The target is the chorismate-utilising enzyme C-terminal domain-containing protein of an Acidobacteriota bacterium.

Target sequence, possibly a single domain: MRDFAFVQIAPGRVFVGWGPFEQLPFRRPERPAFYVTDFFLDDAHPWRHPVEWEELSIEELIRALPSAIRHPPSIEWDSPSIDEFAPLFQSAQDAMQRGDFTKIVPVIFEHGTLRHDGLLAHLLSQLTLLPPGLWAYGYAYKNHGLIGATPELLFRAEARAYRTMALAGTAVVARAEELLTDAKERREHRLVVDDIVRRLAPFGNIEVGPLGLLRLPAIAHLITPIFFAESGGNEKMSFAEMVRRLHPTAALGVSPRTPAGERWLREADRGVKRRTFGAPFGIEREDRTSLALVAIRNVQWQSDRVRVGSGAGLLAESRLEREFEEMRQKRDQVKALFGIEPARPAALVGQASFRSAS

Starting minibinder sequence: MRRRRRRERERLRRAERELVRDAMDFLAQLLFQLKRMLESARSPKEAEKVVEAFIREAREFMRVFMKEMRKLMEEMRRR

All structures, and all gains, losses and neutral effects described here, are computational estimates rather than measurements.

When introduced into the starting binder, D25W+F32D+E39D is predicted to impair binding severely. Binder D25 originally hydrogen-bonds to target S238 and pairs with R244, while binder F32 rests against target L41 and R244. The variant cannot be placed reliably, plausibly because it gives up both a salt bridge and a nonpolar surface. The starting design remains the incumbent, the best so far.

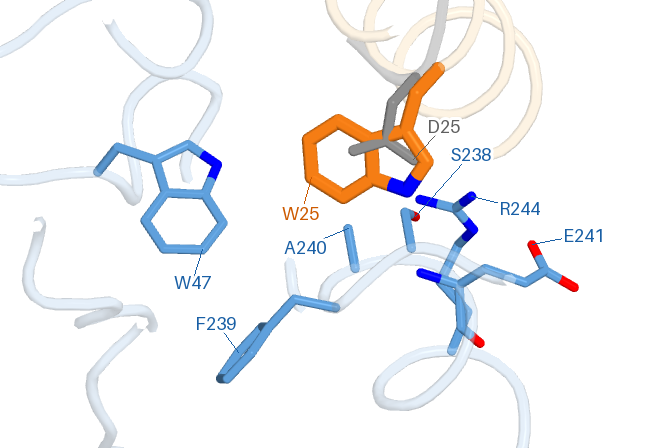
D25W overlaid on the earlier pose near target S238 and R244, with the old side chain gray, the new orange and target residues blue. Throughout, dashed lines are the polar contacts of just the one model drawn; some don't hold up in repeat predictions, and the text doesn't count them.

Under F32Y+Q33S+V64H, predicted affinity falls sharply, and no dependable complex emerges. In the incumbent, Q33 hydrogen-bonds to the target backbone at L41 and D43, and binder V64 lies against target P25 and F26. Polar histidine may suit that hydrophobic patch poorly, although its effect is not isolated.

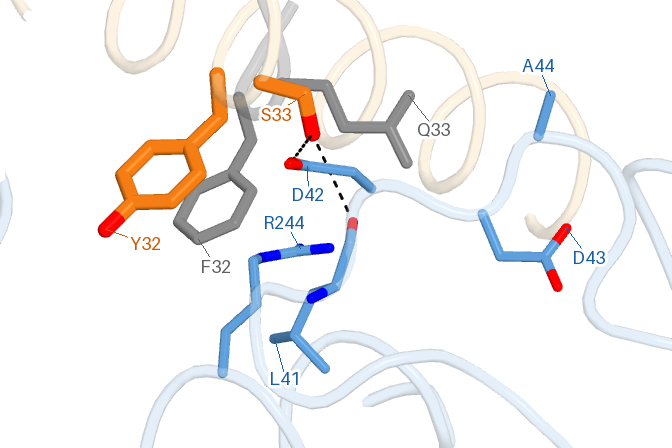
Q33S and F32Y beside target L41, D42, D43 and R244.

The M37Y+S40E+R42W+E57L variant is expected to bind far worse. Its placement is uncertain, but tryptophan cannot reproduce the salt bridge from binder R42 to target E267, nor leucine the hydrogen bond from binder E57 to target H45. Either loss could contribute.

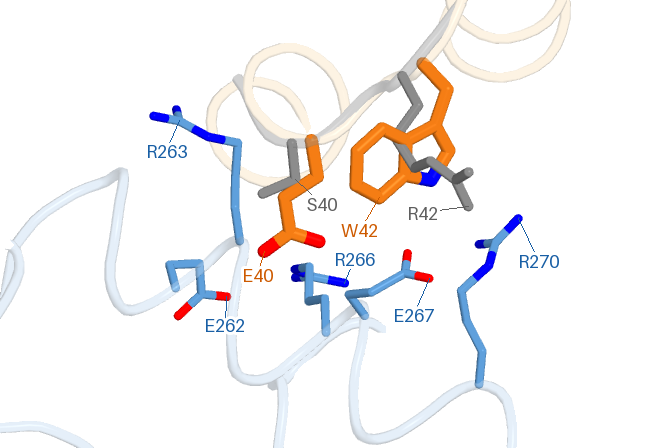
R42W and S40E overlaid on the earlier pose near target E262, R266, E267 and R270.

Here F26I+M37W greatly lowers computed binding. Binder F26 normally meets target P25, and binder M37 meets target D42. Without a credible model of the complex, poor fit of the branched isoleucine or bulky tryptophan remains conjecture.

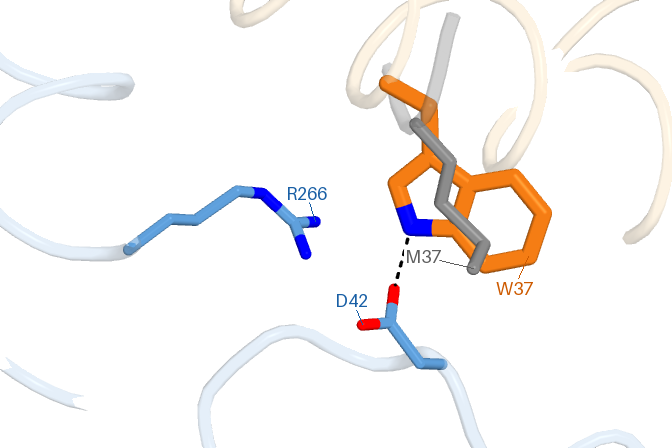
M37W beside target D42 and R266.

Introducing L19W+F26I+Q33S+R42Y strongly impairs predicted binding and leaves the binding mode unresolved. The mutations alter residues that cover target P25 and F26, bond to the L41 and D43 backbone, and pair with E267, so no single cause can be assigned.

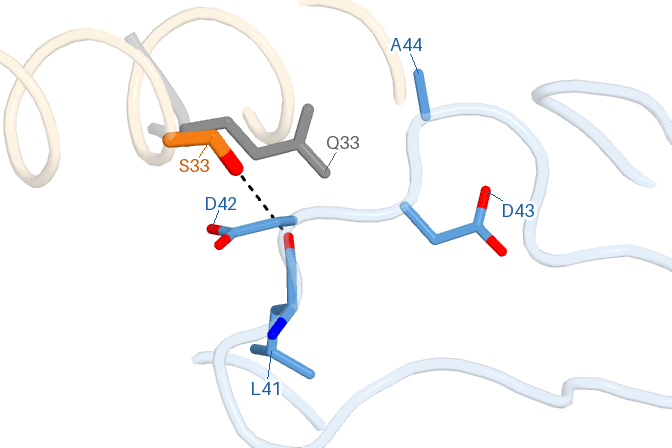
Q33S beside target L41, D42, D43 and A44.

Under A15E+S40T+E68Y, modelled affinity goes up. Binder S40 only grazes target E262, R263 and R266, whereas threonine, with its extra methyl group, settles against them. Binder Y68 exchanges a salt bridge to target R28 for packing against L24, F26 and R28, and binder E15 stays marginal. Fuller packing probably explains the gain, and all three mutations enter the incumbent.

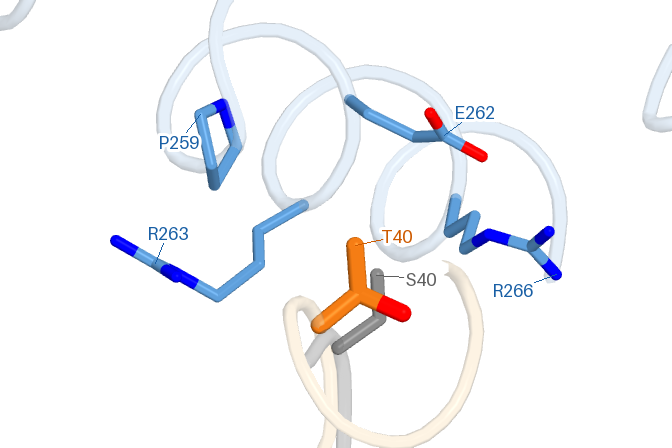
S40T among target P259, E262, R263 and R266.

The E18D+F26H+R36E variant is predicted to bind much worse, with no reliable bound arrangement. In the incumbent, E18 pairs with target R288, and binder R36 pairs with target E262 while hydrogen-bonding to the F40 backbone. Glutamate can fill neither role of that arginine, which may outweigh any attraction to nearby target R266.

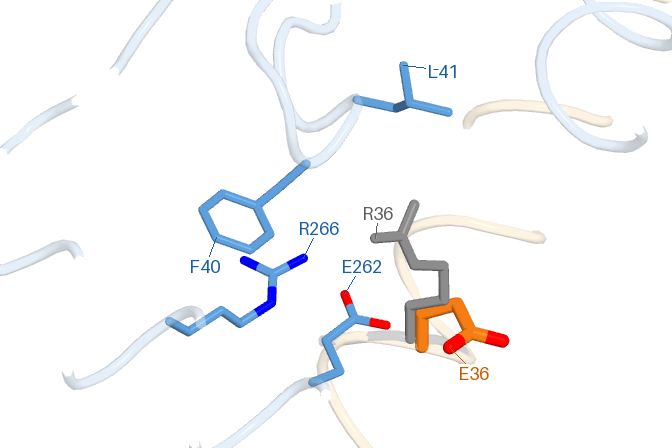
R36E overlaid on the earlier pose near target F40, E262 and R266.

Here F26Y+Q29S+E57D keeps predicted binding roughly steady. Binder Y26 retains packing against target P25 and F26, and binder S29 still hydrogen-bonds to target R244, though it no longer leans on it. The shorter binder D57 loses the hydrogen bond to target H45. These exchanges appear tolerable together, but the incumbent stands.

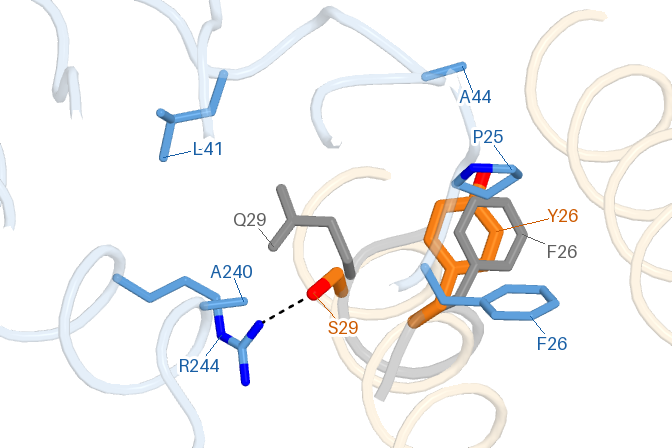
F26Y and Q29S near target P25, F26 and R244.

When introduced into the incumbent, E18D+R42K+E57D+K71E severely impairs computed binding. Binder D18 forfeits the salt bridge to target R288, and binder D57 the hydrogen bond to target H45. Binder K42 still pairs with target E267 but stops packing against R270. A new salt bridge from binder E71 to target R28 apparently cannot compensate.

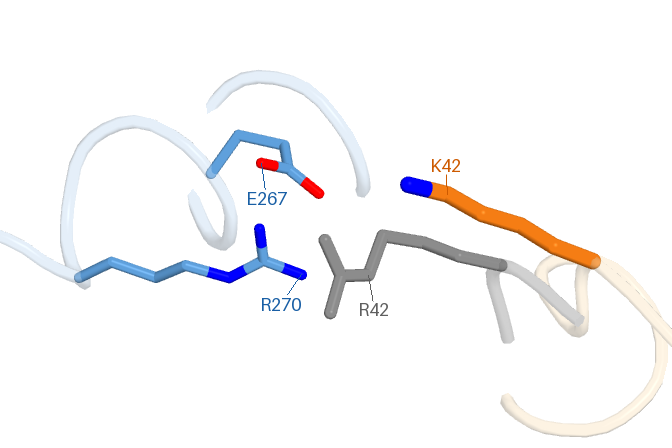
R42K beside target E267 and R270.

Under D22N+Q33S+K71E, predicted affinity goes down. Binder N22 trades a salt bridge with target R288 for a hydrogen bond to the R27 backbone. Binder S33 bonds to target D42 instead of the neighbouring backbone, and binder E71 finds no stable partner. Contacts with target H45 and P25 also lapse elsewhere, which may add to the decline.

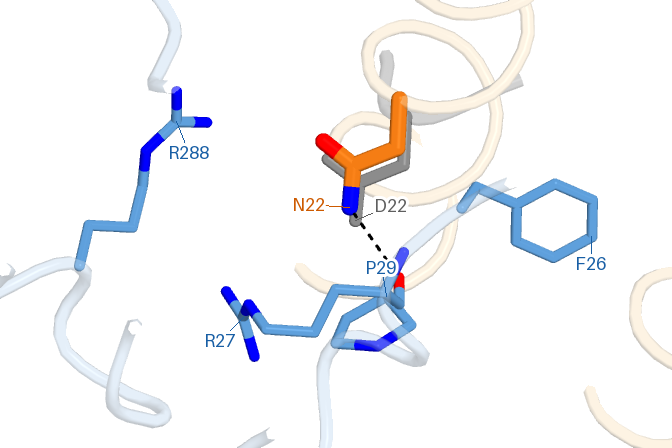
D22N near target F26, R27, P29 and R288.

The F26Y+M37Q variant is expected to bind better. Binder Y26 preserves the ring's packing and adds a hydrogen bond to the backbone of target A44, while binder Q37 adds one to target D42. Polar groups gained without sacrificing these residues' packing may outweigh contacts lost elsewhere, including the salt bridge to target E267. Both mutations are carried forward.

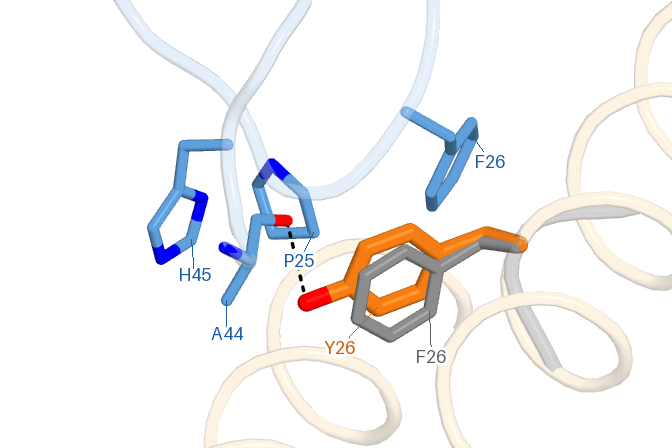
F26Y among target P25, F26, A44 and H45.

Here D22N+F32Y+Q33S+V64L raises predicted binding, and the variant becomes the incumbent. The longer binder L64 reaches target L24 as well as P25 and F26, and binder Y32 keeps contact with target R244 but not L41. Binder N22 and S33 again bond to target R27 and D42. That pair also appeared in a weaker variant, so the accompanying mutations seem to matter, with leucine's wider hydrophobic coverage a plausible contributor.

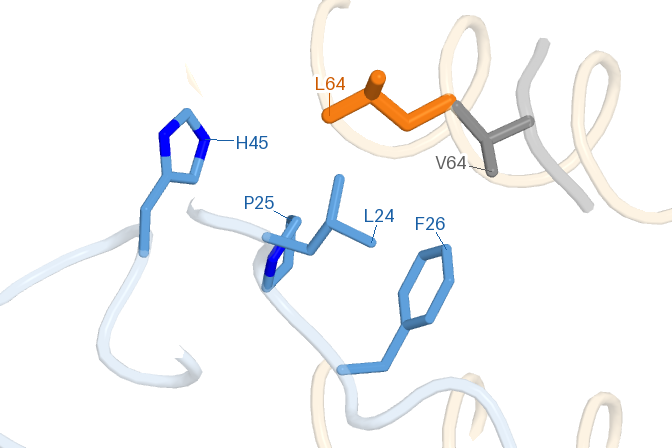
V64L beside target L24, P25 and F26.

Adding E16M+A28D+K71E impairs modelled binding. Binder M16 makes no lasting contact, while binder D28 and E71 merely brush target R244 and R28, respectively. The cause may be indirect, since binder D25 loses its salt bridge to target R244.

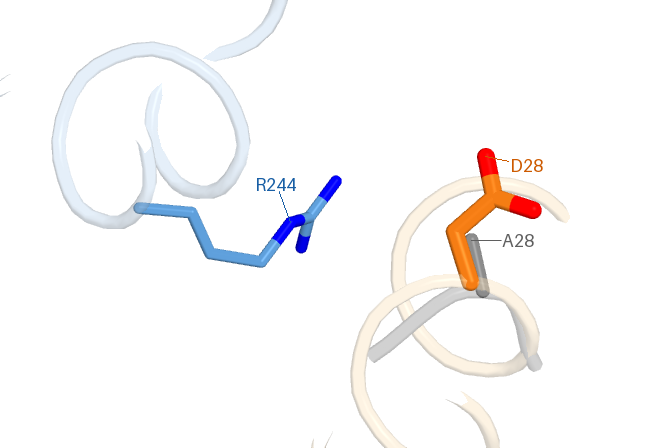
A28D beside target R244.

Under A28D+L30A+E57D, computed affinity rises, and all three mutations are retained. Binder position 28 still only skirts target R244, binder position 30 has no persistent partner, and binder D57 rests on target A44 as the glutamate did. The contacts do not explain this improvement.

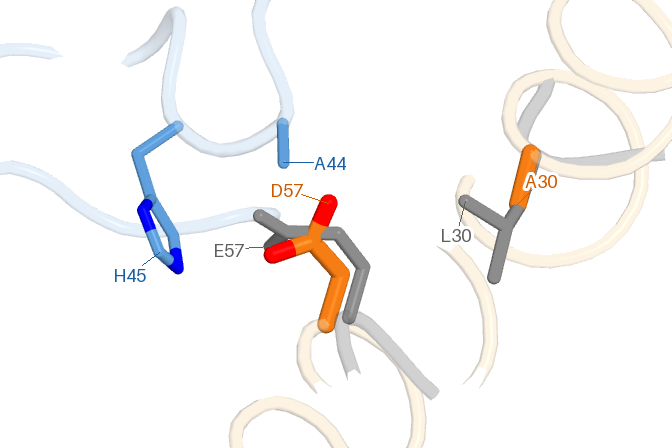
E57D and L30A with target A44 and H45.

The Q29S+R42D variant is predicted to bind about as well as the incumbent, which is kept. Binder S29 preserves only the hydrogen bond to target R244. Charge reversal at binder position 42 moves its salt bridge from target E267 to R270. With opposite charges side by side on the target, either residue meets both attraction and repulsion, which may explain the neutrality.

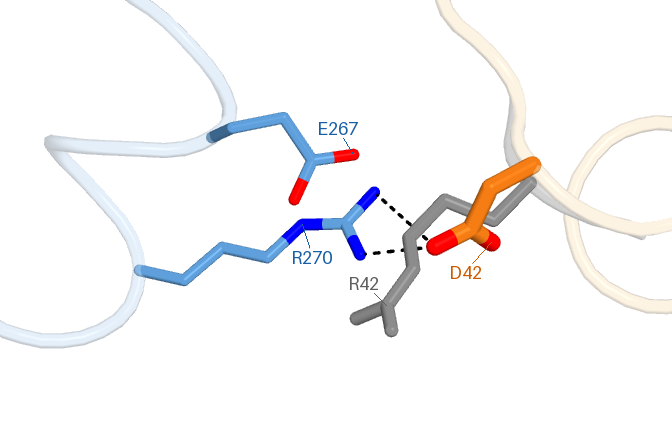
R42D beside target E267 and R270.

Here R21Y+N22D+D28R+E46Y sharply lowers predicted binding, and no trustworthy pose results. The mutations remove the salt bridges from binder R21 to target E235 and from binder E46 to target R270, and would put an arginine near target R244. Poorer charge complementarity is a reasonable inference.

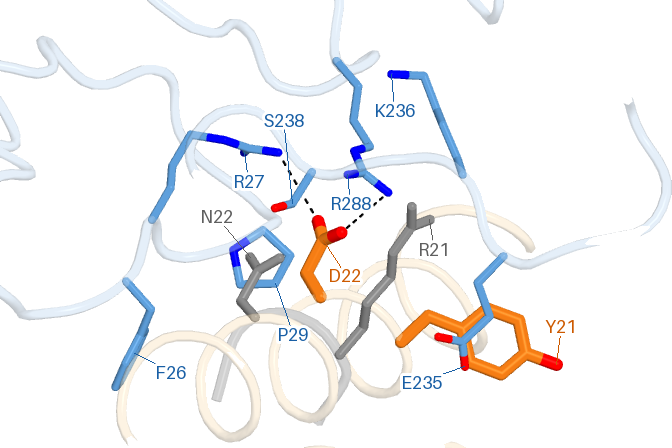
R21Y and N22D near target R27, E235, K236 and R288.

The best design overall is therefore A15E+D22N+F26Y+A28D+L30A+F32Y+Q33S+M37Q+S40T+E57D+V64L+E68Y. It has a confidently modelled interface and is predicted to bind far better than the starting binder.

Final sequence: MRRRRRRERERLRREERELVRNAMDYLDQALYSLKRQLETARSPKEAEKVVEAFIRDAREFMRLFMKYMRKLMEEMRRR

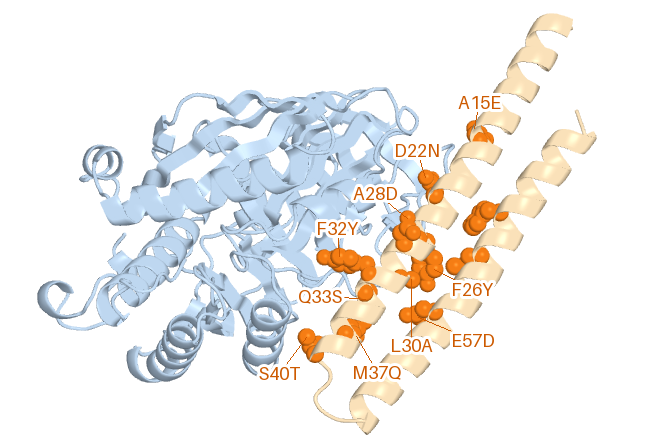
The final complex, with the target pale blue, the binder pale orange and side chains that differ from the start as orange spheres.

Taken together, the predictions favor a binder that covers target L24, P25 and F26 with hydrophobic and aromatic side chains, here binder L19, Y26, F61, L64 and Y68. Beside this patch they favor hydrogen-bonding groups: binder N22 for the backbone of target R27, binder D25 for target S238, binder Q29 for target L41 and R244, and binder S33 for target D42. An aromatic ring at binder position 32 lies against target R244, and a compact threonine at binder position 40 fits the target helix bearing E262, R263 and R266. Salt bridges complete the interface, joining binder R21, R36, R42 and E46 to target E235, E262, E267 and R270, respectively, although position 42 appears to accept either charge.

The predictions disfavor variants that remove or reverse the charge at binder positions 21, 25, 36 or 46. The same holds for those carrying isoleucine or histidine at 26, aspartate at 18 or 32, an aromatic residue at 42, histidine at 64 or glutamate at 71. Because every variant combines mutations, these preferences are inferences from groups of changes rather than established effects of single residues.